Substitutions in a minibinder for a Deferribacter DUF4142 protein

A tryptophan, the only one in the target sequence, sits in a largely helical binding site on the DUF4142 domain-containing protein from Deferribacter. An 84-residue minibinder is modelled against this site. All structures and binding effects described here are computed estimates that only experiments could confirm.

Target sequence: MKKFIIVIIFLIQTTIYSYADMNSMTDALSTFITSDLLSSYATINTVADLYEYGHYDNDKTLNLISVQDALIDQKQQSIKKLIDSDDFVGEDVQFGYDLIQTYGFMKQEIKYFYDYMKNRNDQNAVKNFHYFREKAWSNIQRLLDLK

Starting binder: MSLREASQKALKKVAPAFMLGLISAARILAGDSEEVNKMLDEIEKKVKNGEGTLEEQLKLYDEAYEKIPAEEPPALAEIFASNE

Backbone model:
Amino acid sequence: MKKFIIVIIFLIQTTIYSYADMNSMTDALSTFITSDLLSSYATINTVADLYEYGHYDNDKTLNLISVQDALIDQKQQSIKKLIDSDDFVGEDVQFGYDLIQTYGFMKQEIKYFYDYMKNRNDQNAVKNFHYFREKAWSNIQRLLDLK
Amino acid sequence: MSLREASQKALKKVAPAFMLGLISAARILAGDSEEVNKMLDEIEKKVKNGEGTLEEQLKLYDEAYEKIPAEEPPALAEIFASNE
Repeated sequence: MKKFIIVIIFLIQTTIYSYADMNSMTDALSTFITSDLLSSYATINTVADLYEYGHYDNDKTLNLISVQDALIDQKQQSIKKLIDSDDFVGEDVQFGYDLIQTYGFMKQEIKYFYDYMKNRNDQNAVKNFHYFREKAWSNIQRLLDLK
Repeated sequence: MSLREASQKALKKVAPAFMLGLISAARILAGDSEEVNKMLDEIEKKVKNGEGTLEEQLKLYDEAYEKIPAEEPPALAEIFASNE
């Protein structure tokens, strides 16, 4: 009788603790994801505009953009590791792939921004920069349900 | 709760800081423009008071951004409204 009741109490406490940990980690990770999607997008495009308006020179612009380029690589790799490790299940797997795709569009945006910096008259670079910026933003709007 | 759903909920907490960051960048571009800086002041007030959705605030931001003085149309500008 007493041993059975103690086991039930222990199981209830373990379940509650485990559930709280998962919710707390999801809340933290979701905050980082939302913040990073928005700040990565805004940083790339704000730096590009500050360069175009002449507030940033080539060296400062390249330094700031290359940091974003490298950070995107690490973020995509980290998300891929989570997907491959089976830590994601159900619709979280698809969300992980959608994040990788969105960061991929930002990386393409950066690629064509480098081409624009090499030649301010490169109309192909301008066209592709806008295309991938729009693809990235459209994904961010869809994933975060911006209204 | 899925990670996507949690991220959508987190947007309410993240959006004000995001908007204040955008406004700060736009003030640099606007320089001494009284018209643009006044528009940005109104958006900042709405952000701090929690008035309107992020989408509504971004629309006002794009309107202010379009009025930033430039001798030539910028090739790369228009961050948020281009999907219409």

The binder meets the target through its first and third helices and a loop near its C-terminus. Each variant is built on the best design so far and compared with it, and substitutions always refer to the binder.

As a result of L3N, predicted affinity falls sharply. L3, at the start of the first helix, rests against target L29, S30, I33, F88 and F95, and its backbone hydrogen-bonds to target D92. The asparagine variant cannot be placed reliably on the target, probably because a polar amide is a poor partner for this mostly hydrophobic pocket. Leucine stays.

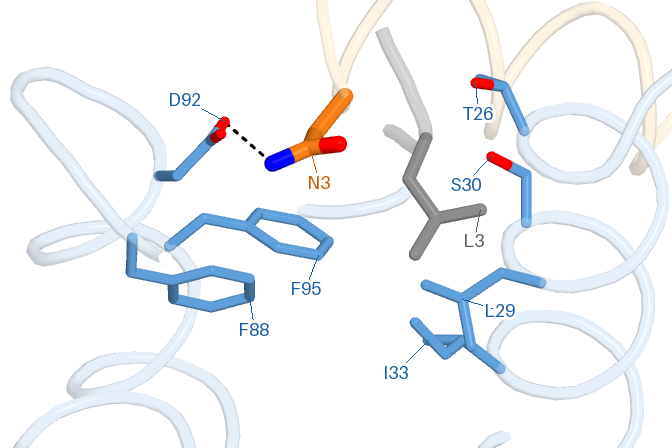
L3N near target L29, I33, F88 and F95, with the old side chain in gray, the new one in orange and target residues in blue. Here and below, any dashes link polar atoms that lie close in one sampled model; the discussion ignores those that don't recur across predictions.

The binder carrying L76T+A77M is predicted to underperform the starting design. In the C-terminal loop, L76 lies among target E52, F113, Y116, V126 and F129, whereas threonine packs only against F129 and H130. Methionine reaches target Y53 but gives up the backbone hydrogen bond from position 77 to target R133. A less well filled pocket at 76 is a plausible cause, although the two effects are not separated. Neither substitution is kept.

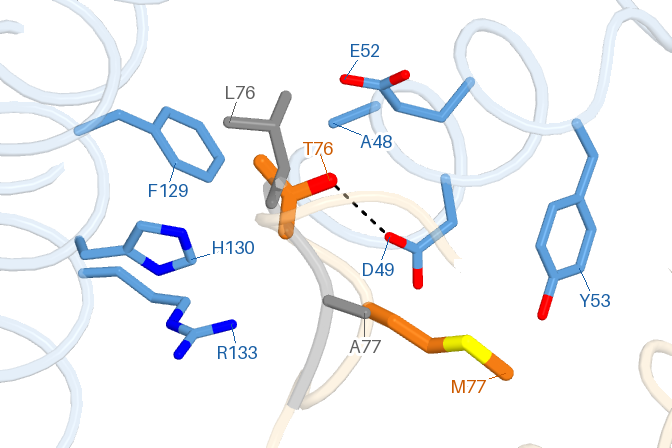
L76T+A77M beside target E52, Y53, F129, H130 and R133.

Much weaker binding is computed for F18G. F18 projects from the first helix onto target L38 and A42, and without it no dependable binding arrangement emerges. Glycine removes the side chain and also tends to destabilize helices, so both packing and fold may suffer. Phenylalanine is retained.

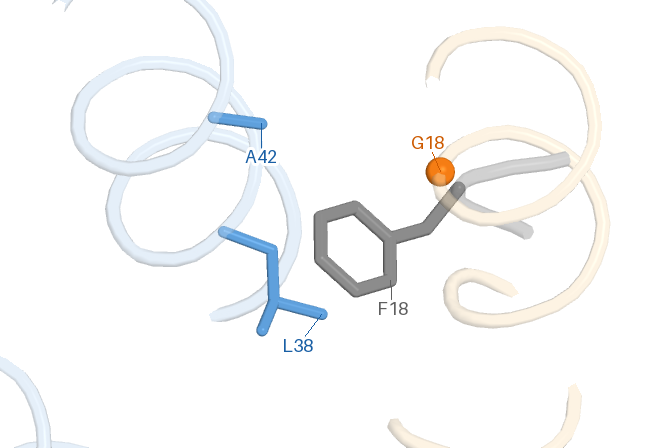
F18G opposite target L38 and A42.

With L3I+F80V, the binder is a comparable predicted hit to the starting design. Isoleucine keeps target F88, F95 and the hydrogen bond to D92, though it loses L29, S30 and I33. In the loop, valine still packs against target Y41 and exchanges packing on the target tryptophan, W137, for a backbone hydrogen bond to it. Both positions remain hydrophobic, which may explain the tolerance. The pair is not adopted.

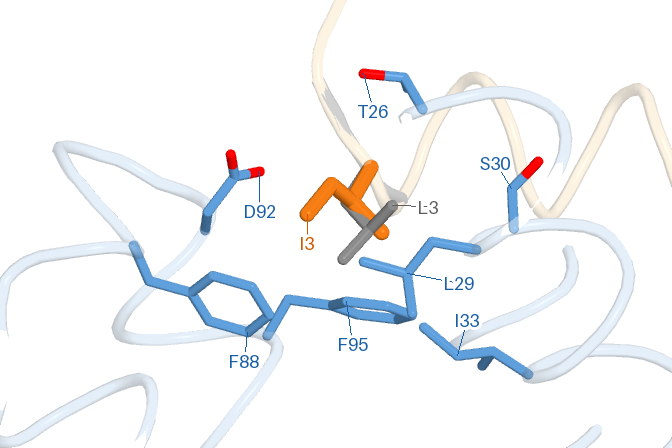
L3I, one substitution of the pair, among target L29, I33, F88, D92 and F95.

Predicted affinity holds after I79L. Leucine preserves this loop position's backbone hydrogen bond to target Y41 and its contact with target N45, losing only the packing against Y41. The exact branching of the side chain seems to matter little, and the starting design remains the reference.

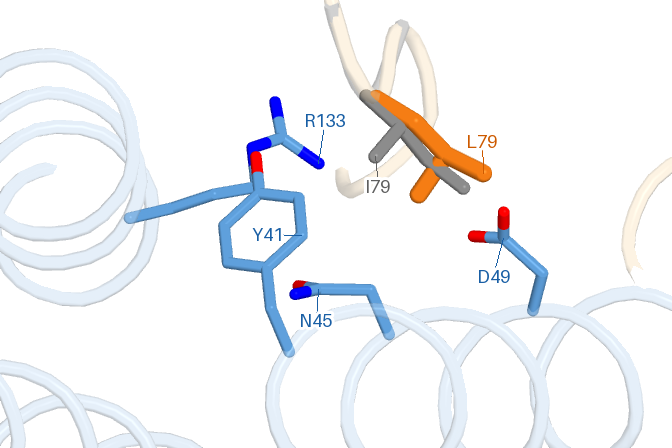
I79L near target Y41 and N45.

A variant carrying R4E+I28Q is predicted to outperform the starting design. R4, in the first helix, hydrogen-bonds to the backbone of target R142 but also brings two positive charges close together. Glutamate loses that bond and the contact with target L143, removes the clash of charges and still lies against target F95. Farther along the helix, I28 packs on target L50 and H55, while glutamine only grazes H55. Relief of repulsion could account for the gain, but neither substitution is tested alone. Both are carried forward.

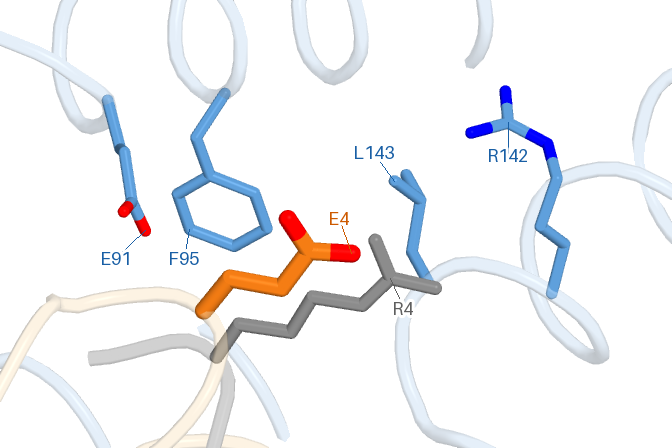
R4E, one substitution of the pair, near target E91, F95, R142 and L143.

Tighter binding is computed for E78F. In the loop, E78 contributes only a backbone hydrogen bond to target R133. Phenylalanine lays its ring against target Y41 and N45, and its backbone bonds to target D49 instead. The new packing apparently outweighs the loss of binder L76's contacts with target V126 and, through its backbone, with E52. F78 joins the best design so far.

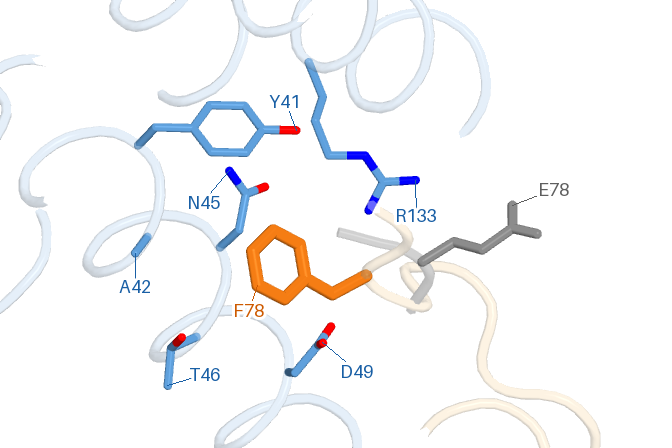
E78F beside target Y41, N45, D49 and R133.

The L76Q+I79V binder is a weaker predicted hit than the best design so far. Glutamine leaves the pocket formed by target E52, F113, Y116 and F129 and merely brushes D49 and H130. Position 79 makes only marginal contact before and after. Binder L29 and I68 also lose target Y53, and binder Y65 loses its hydrogen bond to target D49, suggesting a wider shift. The pair is dropped.

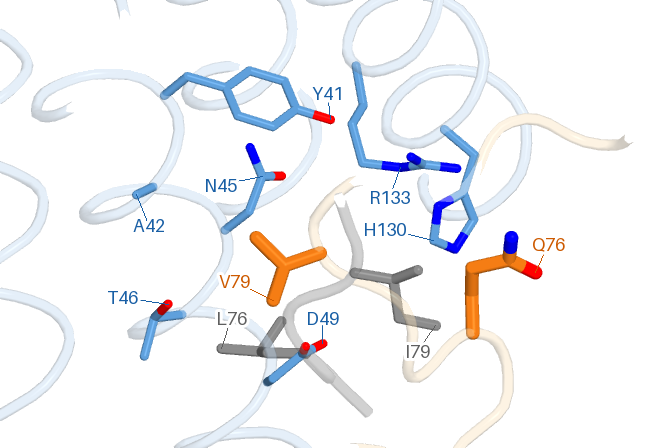
L76Q+I79V near target Y41, N45, D49, H130 and R133, with the old binder laid onto the new pose.

L76N alone lowers predicted affinity. Like glutamine, asparagine sits outside the aromatic pocket, barely reaching target D49 and H130, and binder L29 and I68 again part from target Y53. This variant isolates position 76 and suggests that poor burial of a polar side chain also contributes to the two earlier losses involving it. L76 stays.

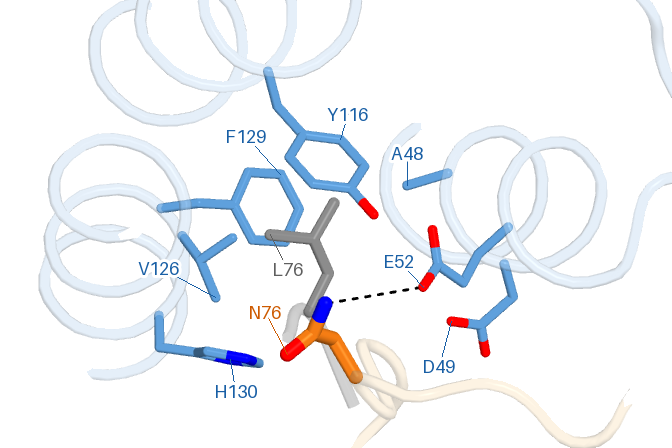
L76N near target D49, E52, Y116, F129 and H130.

Carrying A77P, the binder is expected to outperform the best design so far. By this stage A77 has only glancing contact with target D49, H130 and R133. With proline, the backbone hydrogen-bonds to R133, while binder L76 regains target V126 and binder F18 reaches target W137. Proline restricts backbone motion and may hold the loop in a shape that suits the site. It is kept.

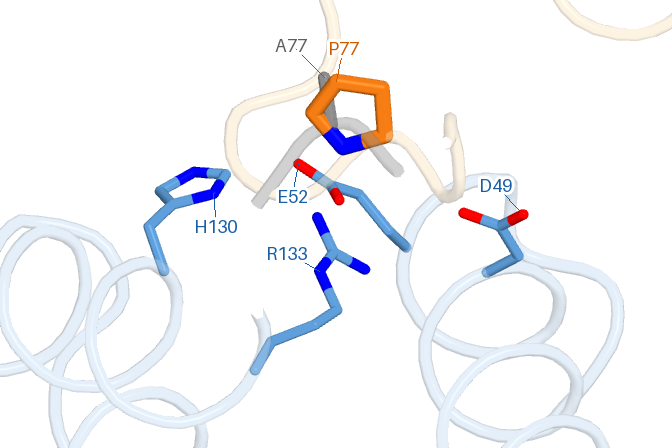
A77P beside target D49, H130 and R133.

The computed result for F18H is weaker binding. F18 now spans target L38, A42 and W137, but histidine retains only L38. A smaller, more polar ring probably covers this nonpolar surface less well, and the substitution is discarded.

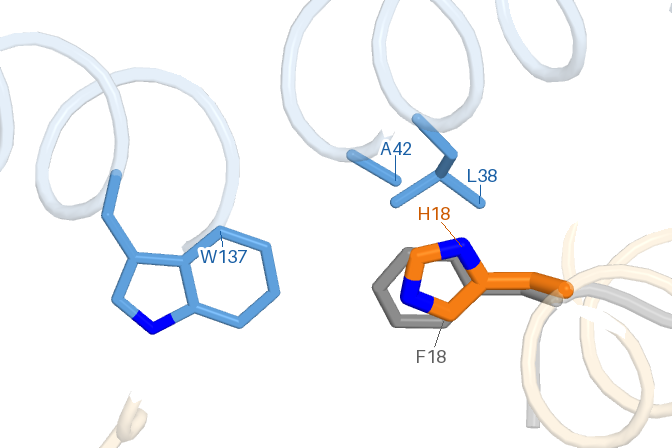
F18H opposite target L38, A42 and W137.

With F80A, the binder is a far weaker predicted hit. F80 packs against target Y41 and W137, whereas alanine reaches neither and only skims target R133. Binder F18 loses its contact with W137 too. Since valine is tolerated here alongside L3I, the position seems to need some hydrophobic bulk, though not necessarily a ring. F80 remains.

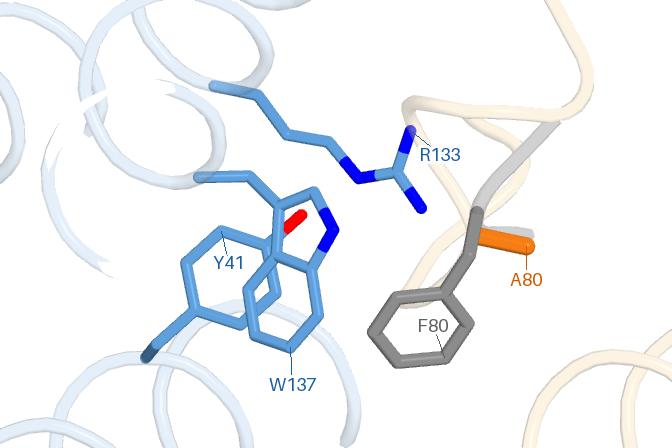
F80A near target Y41, R133 and W137.

As a result of A25H+L54I, predicted affinity increases. A25, in the first helix, touches only target T46. Histidine extends the packing to target D49 and L50 and hydrogen-bonds to D49, a good match for a patch that mixes acidic and nonpolar groups. In the third helix, isoleucine keeps the contact with target L146 and adds a hydrogen bond between its backbone and that of target K147. Either substitution could contribute, and both are carried forward.

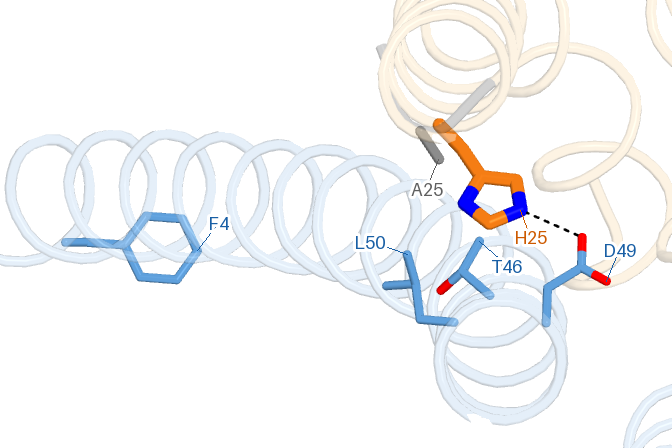
A25H, one substitution of the pair, beside target T46, D49 and L50.

The variant carrying L11K+F18L is predicted to underperform the best design so far. L11, in the first helix, lies against target T34, L144 and L146. Lysine forms a salt bridge with target D145 and hydrogen-bonds to the nearby backbone, but gives up packing on T34 and L144. Leucine at 18, like histidine, reaches only target L38. The new polar contacts apparently fail to offset the lost packing, although the cost cannot be assigned to either position. Both are rejected.

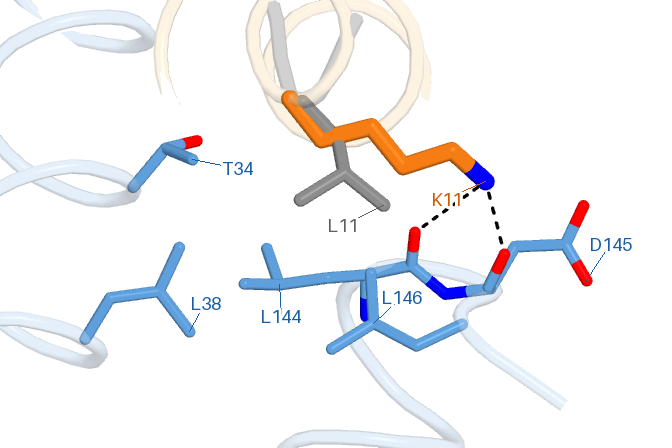
L11K, one substitution of the pair, among target T34, L144, D145 and L146.

Essentially unaltered binding is computed for E55D. This third-helix position packs against target K147 with either acid, and aspartate adds a backbone hydrogen bond to it. That extra contact brings no evident benefit, for reasons the model does not reveal. E55 stays.

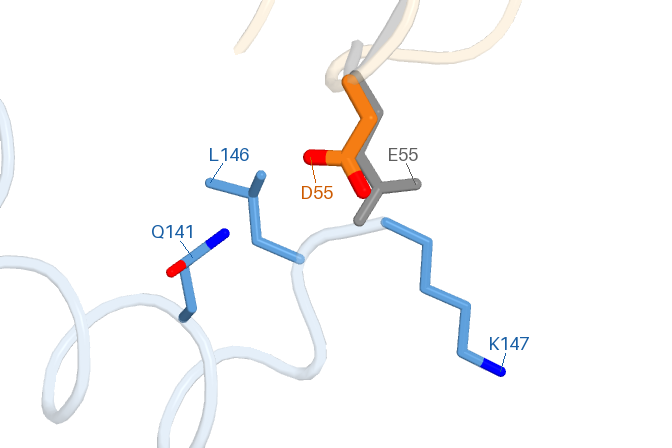
E55D near target L146 and K147.

The F78Y binder is a comparable predicted hit to the best design so far. Tyrosine keeps the packing on target Y41, A42, N45 and T46 and the backbone hydrogen bond to target D49, and it also leans against D49. The shared ring appears to be what matters, with little added by the hydroxyl. F78 is retained.

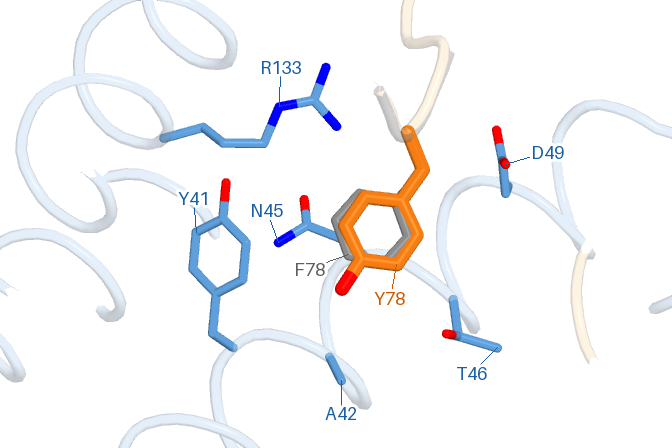
F78Y beside target Y41, A42, N45, T46 and D49.

Predicted affinity drops steeply after Q28I+F78S. Beforehand, Q28 packs against target L50 and F78 covers target Y41, A42, N45 and T46; afterwards, the binder has no reliable placement. Loss of the ring is a likely contributor. However, the starting design binds in the model with I28 and no ring at 78, so the size of the drop is not fully explained. Neither substitution is kept.

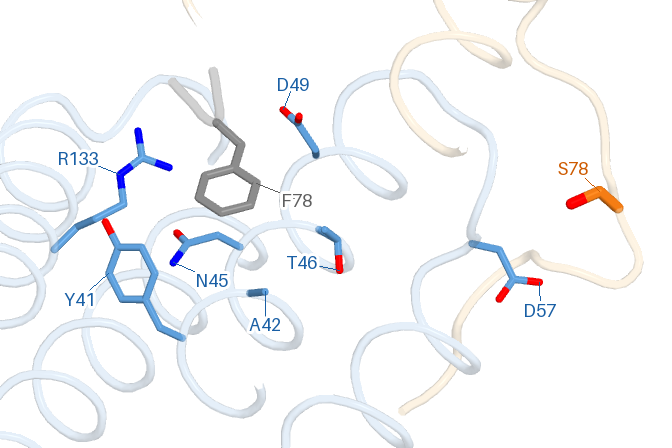
F78S near target Y41, A42, N45, T46 and D49, with the variant laid onto the earlier design's pose.

The best design overall carries R4E+A25H+I28Q+L54I+A77P+E78F. It is predicted to bind far better than the starting design, and its interface is modelled with confidence.

Final binder: MSLEEASQKALKKVAPAFMLGLISHARQLAGDSEEVNKMLDEIEKKVKNGEGTIEEQLKLYDEAYEKIPAEEPPALPFIFASNE

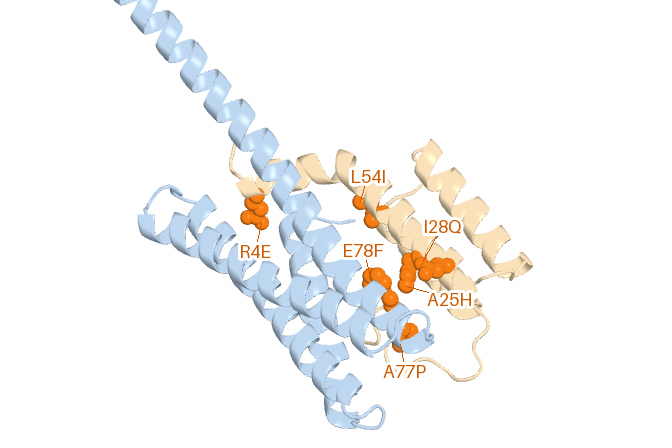
The whole final complex, with the target in pale blue, the binder in pale orange and side chains that differ from the start as orange spheres.

For this target, the predictions favor hydrophobic anchors in both the first helix and the C-terminal loop of the binder. These are leucine or isoleucine at 3 against target F88 and F95, phenylalanine at 18 across target L38, A42 and W137, and leucine at 76 among target F113, Y116 and F129. They also favor phenylalanine or tyrosine at 78 along target Y41 to T46, proline at 77, and hydrophobic bulk at 80 beside target Y41 and W137.

Support for glutamate at 4, histidine at 25 facing target D49, glutamine at 28 and isoleucine at 54 comes only from paired substitutions, as does the case against lysine at 11. Positions 55 and 79 accept conservative replacements without predicted gain. The clearest things to avoid are polar side chains in the pockets at 3 and 76, and small or polar replacements that uncover the surfaces beneath 18 and 80.